Side-chain changes in a nanobody directed at an ArsR family regulator

The target was an ArsR family transcriptional regulator from Parasutterella: MVLTSLEQSLLVFKVLSDPNRLRLYWLLTHVGAAICVCEAMRVLDLPQYETSKHLKQLREAGLVEAEKRGRFVYYKVKTPVSSFVQGIAQAVNAIDPESFKEDKKRCKEICCCFSDEQEK

The starting binder was a nanobody, numbered here sequentially and not by an antibody scheme: QVQLVESGGALVQPGGSLRLSCAASGFTVLEYTMSWYRQAPGKEREWVAAIIAGVGITSYEDSVKGRFTISRDDARNTVYLQMNSLKPEDTAVYYCARYESFGGRRSYYWGQGTQVTVSS

Predicted structure:
Amino acid sequence: MVLTSLEQSLLVFKVLSDPNRLRLYWLLTHVGAAICVCEAMRVLDLPQYETSKHLKQLREAGLVEAEKRGRFVYYKVKTPVSSFVQGIAQAVNAIDPESFKEDKKRCKEICCCFSDEQEK
Amino acid sequence: QVQLVESGGALVQPGGSLRLSCAASGFTVLEYTMSWYRQAPGKEREWVAAIIAGVGITSYEDSVKGRFTISRDDARNTVYLQMNSLKPEDTAVYYCARYESFGGRRSYYWGQGTQVTVSS
Repeated sequence: MVLTSLEQSLLVFKVLSDPNRLRLYWLLTHVGAAICVCEAMRVLDLPQYETSKHLKQLREAGLVEAEKRGRFVYYKVKTPVSSFVQGIAQAVNAIDPESFKEDKKRCKEICCCFSDEQEK
Repeated sequence: QVQLVESGGALVQPGGSLRLSCAASGFTVLEYTMSWYRQAPGKEREWVAAIIAGVGITSYEDSVKGRFTISRDDARNTVYLQMNSLKPEDTAVYYCARYESFGGRRSYYWGQGTQVTVSS
């Protein structure tokens, strides 16, 4: 499993070209914490199997990591990351936030999102 | 044992600059969302800025955006708040915090704070 820098970059772009994986990565870079599949599926309003598959693909691309907390598996942005992945995160954050307003709203309702502290 | 020690607070003239430091021990700052809060006398503690675990996406309260910059030095395990163009309303005790949200519950570790006073 040795990827060249170019192969790694191509994998990241390929994985993020899906609208739902892009929404999921945006969410994870904004919550400031680890979230479980059940929280992610509720925020994105997606079926469990699809959400789990997207999280696995994000993990395989090196964008997120899994952490077991008791009986549940939680996902968070991977640490440490290359300067390339840091740039990807910045680009995703430059997307018009209107594109994610429903995701952000649902995240606040589930109390999994750091945005409660940012909305003054 | 988790410990956060803030420093760098001072008395400064309006328009001046300060850099606050938050030295962390007992955990790796890169792995957690780190934030700055402030509390003016007689007021509730309010969020100022955050830097997201891993990817380092930053966010700011509206009144400080463009004037304050949060940053992280992973090698020194330290978080900074660069404060420029300081105003009297920035007068407060500034707290560094390690933030985590888990299952809808928020968990904070706080430092003891450092006093910033902006007066003519």

The binder's CDR1 lay against target G32, T79, P80 and F114, and its CDR2 against a helical surface including target T29, A89, Q90 and N93. CDR3 reached target E39 and R69 and, with the framework, the tail bearing F114 and E117. All structures and binding effects described here were computed, not measured. Each mutant was made from, and compared with, the best design so far, called the reference.

The first mutant carried S101D in CDR3, where serine had grazed target A33, A34 and C111. Predicted binding was on par with that of the reference, which was retained. In a shifted pose, aspartate formed a salt bridge with target R69 and a hydrogen bond to the A34 backbone, gains perhaps offset by lost packing on target F114.

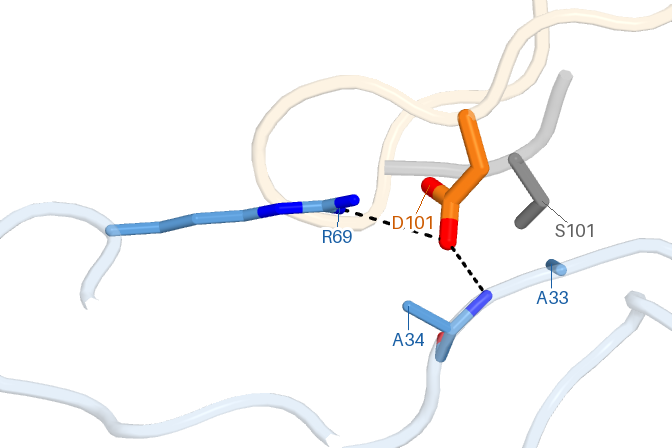
S101D beside target A33, A34 and R69, with the old binder laid onto the new pose, the old side chain gray, the new one orange and target residues blue. Throughout, dashed lines are the polar contacts of just the one model drawn; the description keeps to bonds found in a majority of the models.

The next mutant combined E31D in CDR1, where glutamate had brushed target K76 and T79, with Y99L in CDR3, where tyrosine had rested on target F114. The complex was predicted to form more readily, and this mutant became the reference. D31 hydrogen-bonded to target T79 and L99 met target A33, although binder W47 and A50 left F114. Either change could have been responsible.

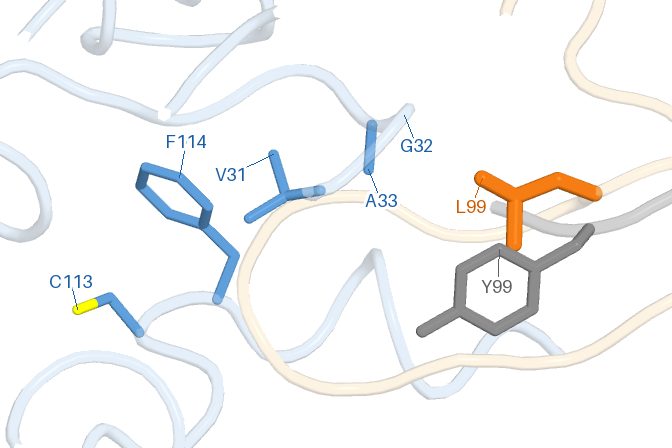
Y99L with target G32, A33 and F114.

I52T, G103R and R106Y were made together. I52 had lain against target T29 and G32, while G103 and R106 had hydrogen-bonded to the target backbone at A34 and V31, respectively. Much predicted affinity was lost. No reliable pose emerged, so contacts could not explain the loss.

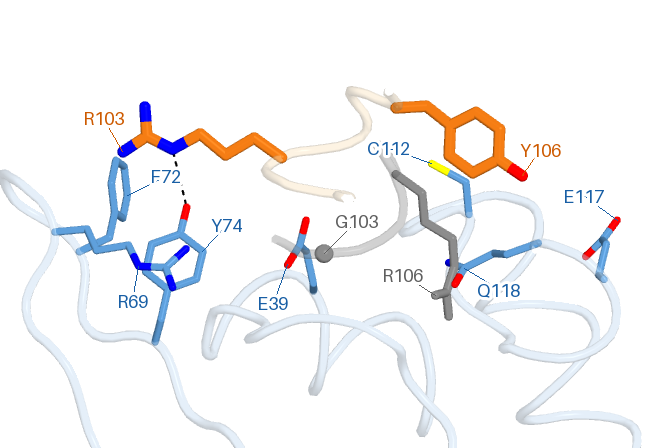
R106Y and G103R with target E39, R69 and E117.

V55N and R105F replaced a CDR2 valine seated on target V81 and A89 and a CDR3 arginine at the fringe of target C112 and Q118. Computed binding ranked far below the reference. The binder could not be placed with confidence, though a polar amide may have suited the valine's nonpolar patch poorly.

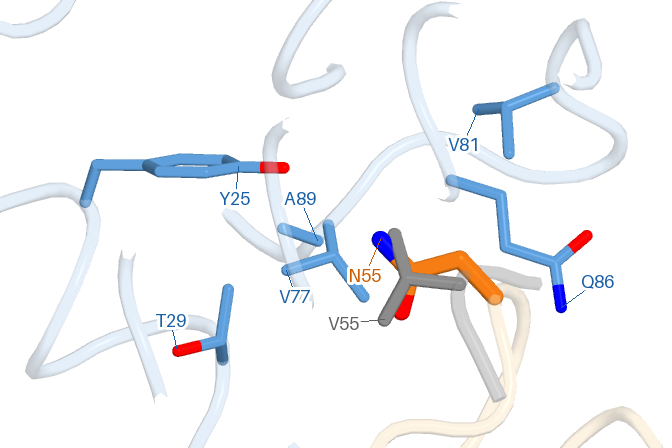
V55N with target T29, V81 and A89.

I52N, G103F and R105G altered the isoleucine on target T29 and G32, the glycine bonded to target A34, and the peripheral arginine. This mutant was expected to grip far more loosely than the reference, and its pose was uncertain. A polar residue at 52 was again a possible cause, but was not tested alone.

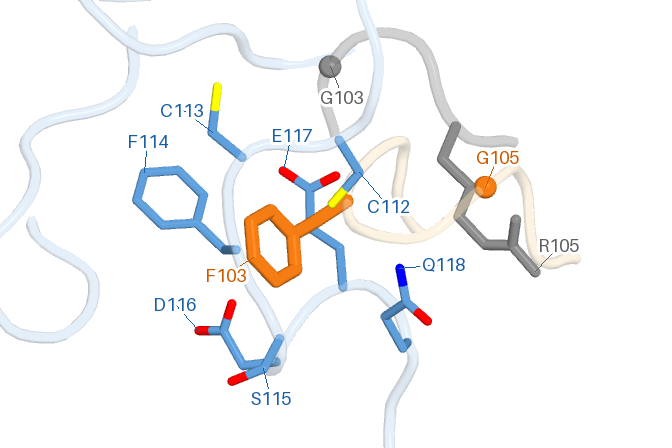
G103F and R105G, laid onto the earlier design's pose, with target C112 to Q118.

A53P and R106I changed a CDR2 alanine lightly touching target V77 and T79 and the arginine bonded to target V31. The modelled interaction became far weaker, with no dependable structure. Proline may have strained CDR2, and isoleucine could not supply the arginine's hydrogen bond.

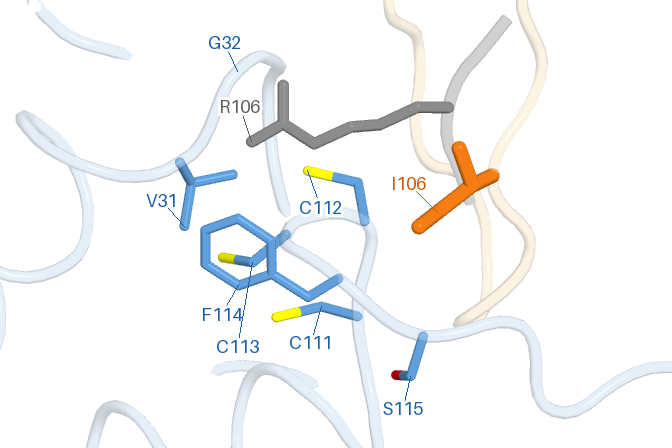
R106I with target V31, G32 and C111 to S115.

L99Q, G103I and R105I all fell in CDR3, where L99 had touched target A33, G103 had bonded to target A34, and R105 had made little contact. Predicted binding was far worse than that of the reference. I103 kept the backbone bond and met target V31, I35, C111 and C113, but Q99 and I105 found no lasting partner. The added packing apparently could not make up for losses that included binder I52 on target T29.

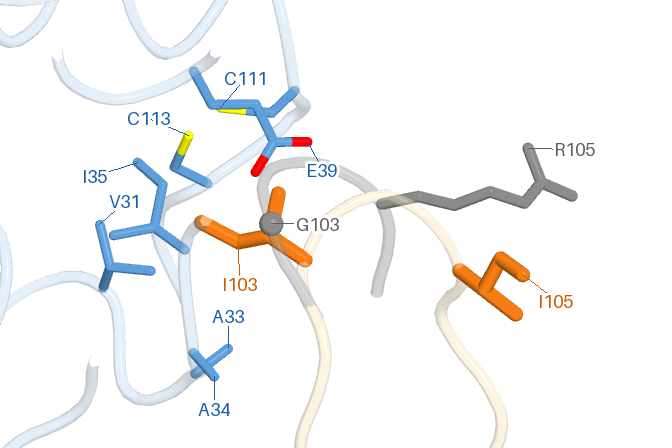
G103I and R105I with target V31, A34, I35 and C113.

D31G, G104Y and R106L replaced the aspartate bonded to target T79, a glycine just reaching target E39, and the arginine bonded to target V31. The complex was predicted to form far less readily. Removing two hydrogen-bonding side chains may have contributed, but there was no trustworthy pose to check.

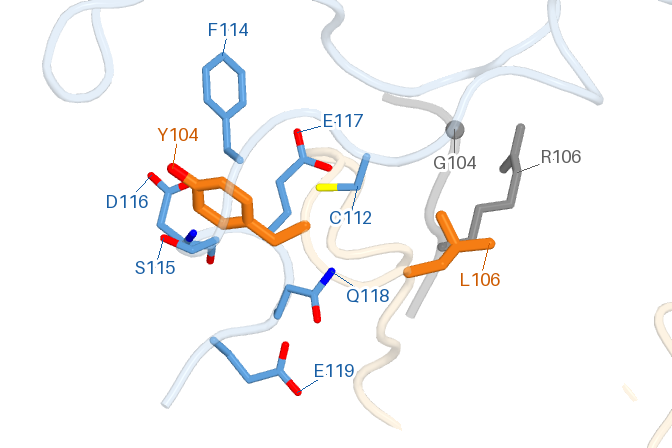
R106L and G104Y, laid onto the earlier design's pose, with target C112 and F114 to E119.

L99Y alone put tyrosine back in place of the leucine on target A33. A large share of predicted affinity was lost. Tyrosine lay against target G32 and F114 instead, suggesting that leucine fitted better in this background and had contributed to the earlier gain.

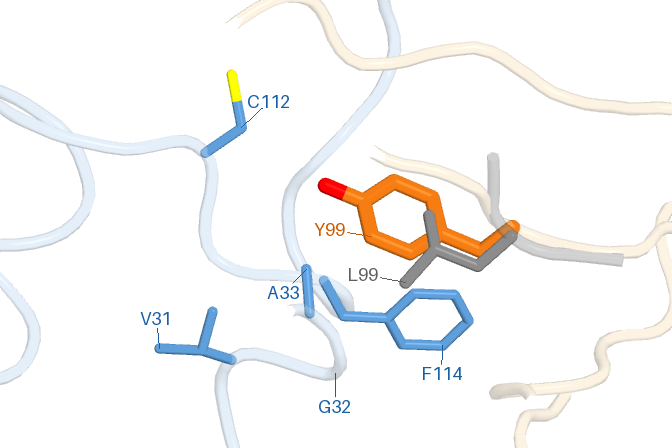
L99Y with target G32, A33 and F114.

L99Y was then combined with D31N and F102Y. D31 had bonded to target T79, L99 had touched target A33, and F102 in CDR3 had rested on target A34 and R69. Computed binding ranked above the reference, and all three changes were carried forward. Y102 added packing on target E67 and Y74 and hydrogen bonds to E67 and K76, while N31 only grazed T79. Binder Y99, W47 and A50 gathered around target F114. The effect of tyrosine at 99 thus seemed to depend on the accompanying changes.

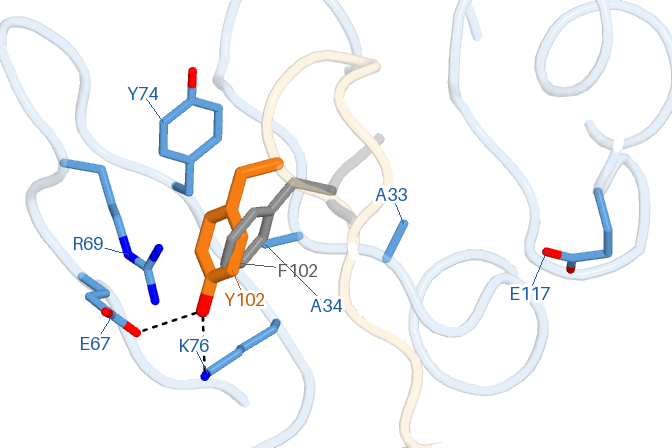
F102Y with target A34, E67, R69, Y74 and K76.

G56Y enlarged a CDR2 glycine that had scarcely reached target Q90. The mutant was expected to hold the target more loosely than the reference. Y56 lay on target Q86, and its backbone bonded to Q86 and Q90, but binder V55 left target T29 and I57 left Q90. The ring probably unsettled its neighbours' packing.

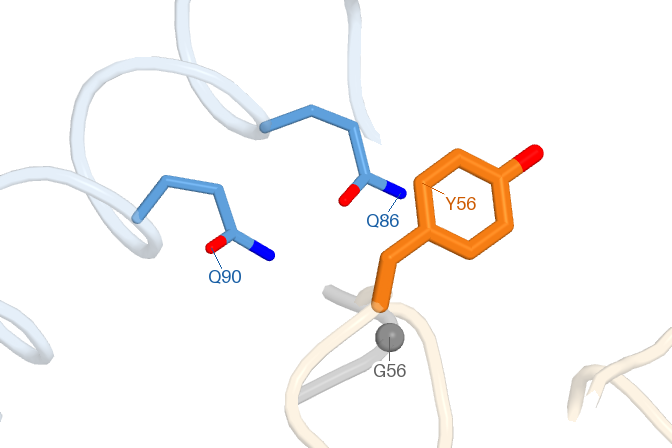
G56Y with target Q86 and Q90.

Y102F removed the hydroxyl from the tyrosine bonded to target E67 and K76. This made the modelled interaction far weaker. Phenylalanine stayed against target R69 and Y74 but lost both hydrogen bonds and the packing on A34 and E67, which suggested that the hydroxyl anchored the ring on these charged strands.

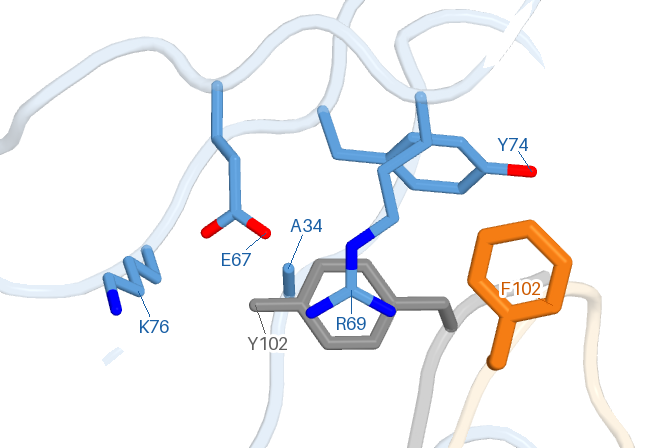
Y102F with target E67, R69, Y74 and K76.

G56S and I57L were next combined with Y102F. I57 had been nestled against target H30, A89, Q90 and N93, next to the lightly engaged G56, and Y102 had bonded to target E67 and K76. Predicted binding was far poorer than that of the reference. The S56 backbone bonded to target Q86 and Q90, L57 exchanged target H30 for T29, and F102 again lacked its hydrogen bonds. Y102F could have accounted for the loss, leaving the CDR2 changes unresolved.

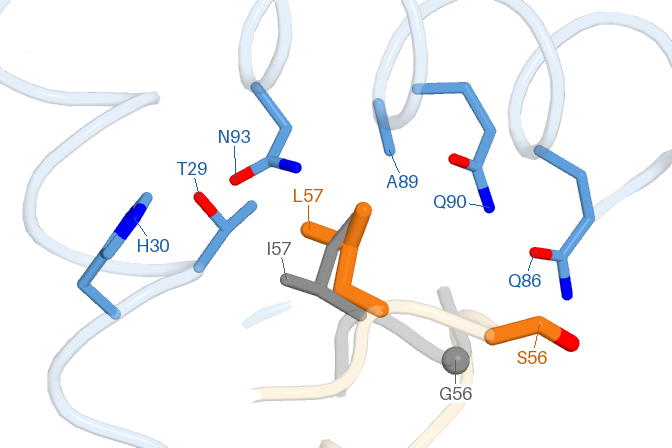
I57L and G56S with target T29, H30, Q86 and Q90.

N31S, I57T and Y108Q replaced the asparagine near target T79, the isoleucine on the target helices, and a CDR3 tyrosine that had bonded to target E117 and touched K120. The complex was predicted to form much less readily, and its geometry was uncertain. Smaller, more polar residues at 57 and 108 may have offered too little packing surface.

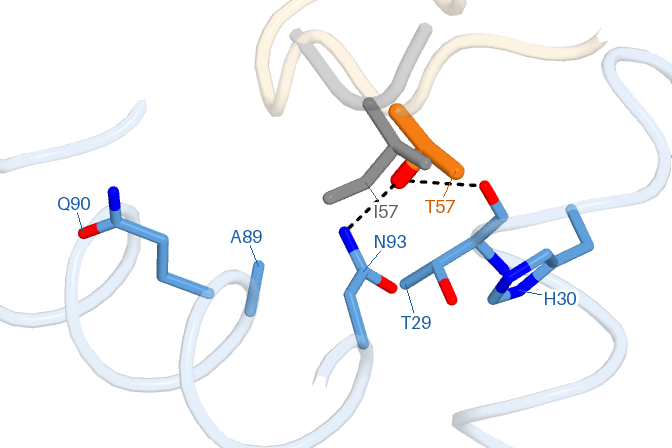
I57T with target H30, A89, Q90 and N93.

I52T, Y102F and R106Y changed residues that had contacted target T29 and F114, the charged strands, and C112, respectively. Predicted affinity fell sharply, and no credible pose was obtained. The missing hydroxyl at 102 was a likely contributor, so the other changes could not be judged separately.

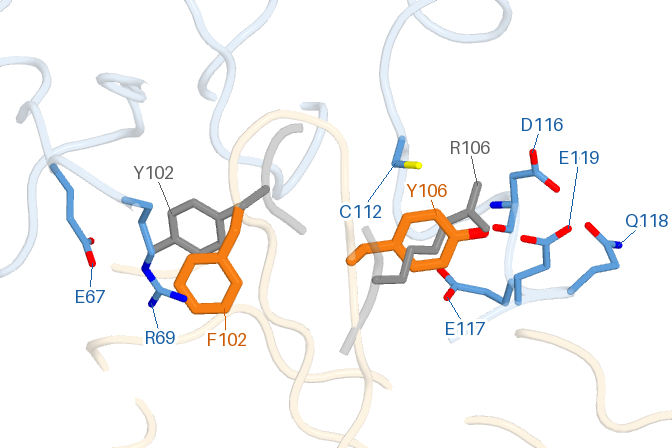
R106Y and Y102F, laid onto the earlier design's pose, with target E67, R69, C112 and E117.

G104K lengthened a CDR3 glycine that had skimmed target E39 and C112. Computed binding ranked higher, and this mutant became the reference. Lysine hydrogen-bonded to the backbone of target E109 and lay along I110 and C112, while binder Y108 lost target E117. Its long chain probably supplied packing while carrying the amine within reach of a backbone carbonyl.

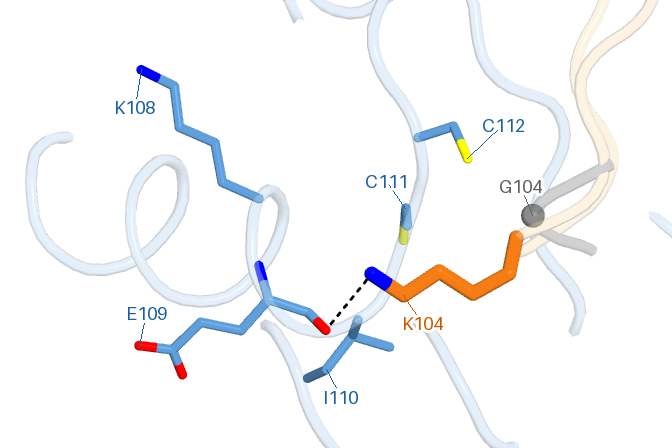
G104K with target E109, I110 and C112.

Y99L, S101R and K104G replaced residues that had hydrogen-bonded to the target backbone: Y99 at C113 and F114, S101 at A34, and K104 at E109. The mutant was expected to grip far more loosely than the reference. The pose shifted, and R101 touched target A33 and bonded through its backbone to R69, whereas L99 and G104 made only glancing contacts. A reduced hold on the target's tail was a plausible cause.

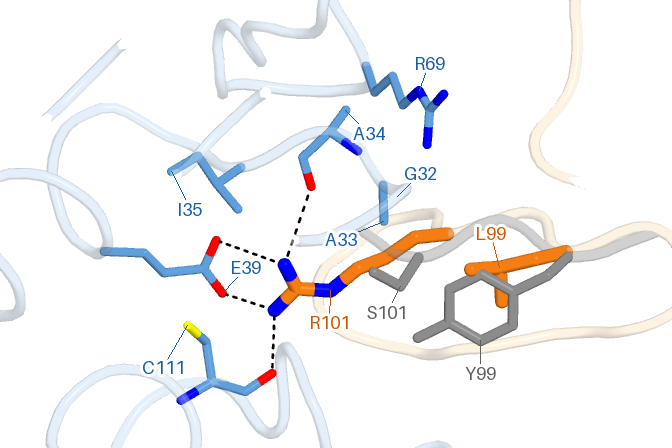
S101R and Y99L with target A33, A34 and R69.

Y108A truncated the tyrosine that now rested on target Q118. The modelled interaction became weaker than that of the reference. Alanine kept no stable contact, presumably because it was too short to reach the tail.

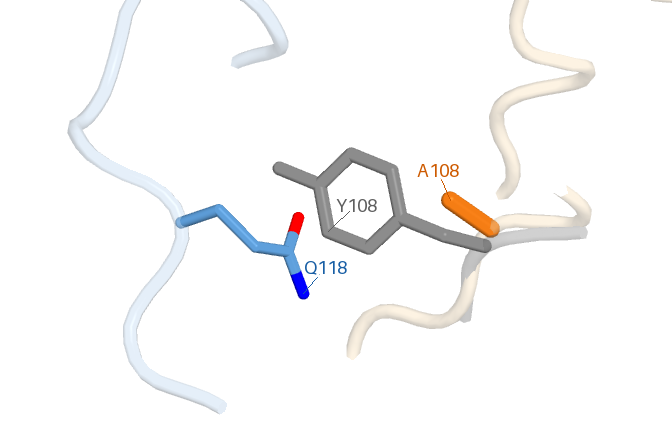
Y108A with target Q118.

The best design overall was the G104K mutant, which differed from the start by E31N, F102Y and G104K and was predicted to bind far better, with a confidently modelled interface: QVQLVESGGALVQPGGSLRLSCAASGFTVLNYTMSWYRQAPGKEREWVAAIIAGVGITSYEDSVKGRFTISRDDARNTVYLQMNSLKPEDTAVYYCARYESYGKRRSYYWGQGTQVTVSS

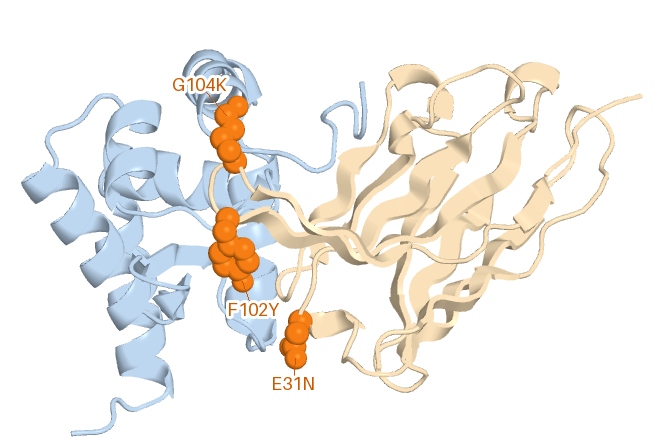
The whole final complex, with the target pale blue, the binder pale orange and side chains that differ from the start as orange spheres.

The predictions favored a binder that engaged the target's strands, tail and helices together. Single changes supported a hydroxyl-bearing ring at 102 against target E67, R69 and Y74, a long hydrogen-bond donor such as lysine at 104 beside E109 to C112, and a large side chain at 108 on Q118. Position 99 depended on context: leucine was preferred alongside binder D31 and F102, but in the best design tyrosine bonded to the tail backbone and surrounded target F114 with binder T33, W47, A50 and I52.

Less directly, the predictions favored nonpolar side chains at binder 52, 55 and 57 against the target helices, and retention of S101 and G103, whose backbones paired with target A34. They argued against phenylalanine at 102 and a bulky ring at 56. Mutants with polar residues at 52, 55 or 57, a large residue at 103, or replacements of R105 or R106 all fared poorly, although those changes were only ever made in combination.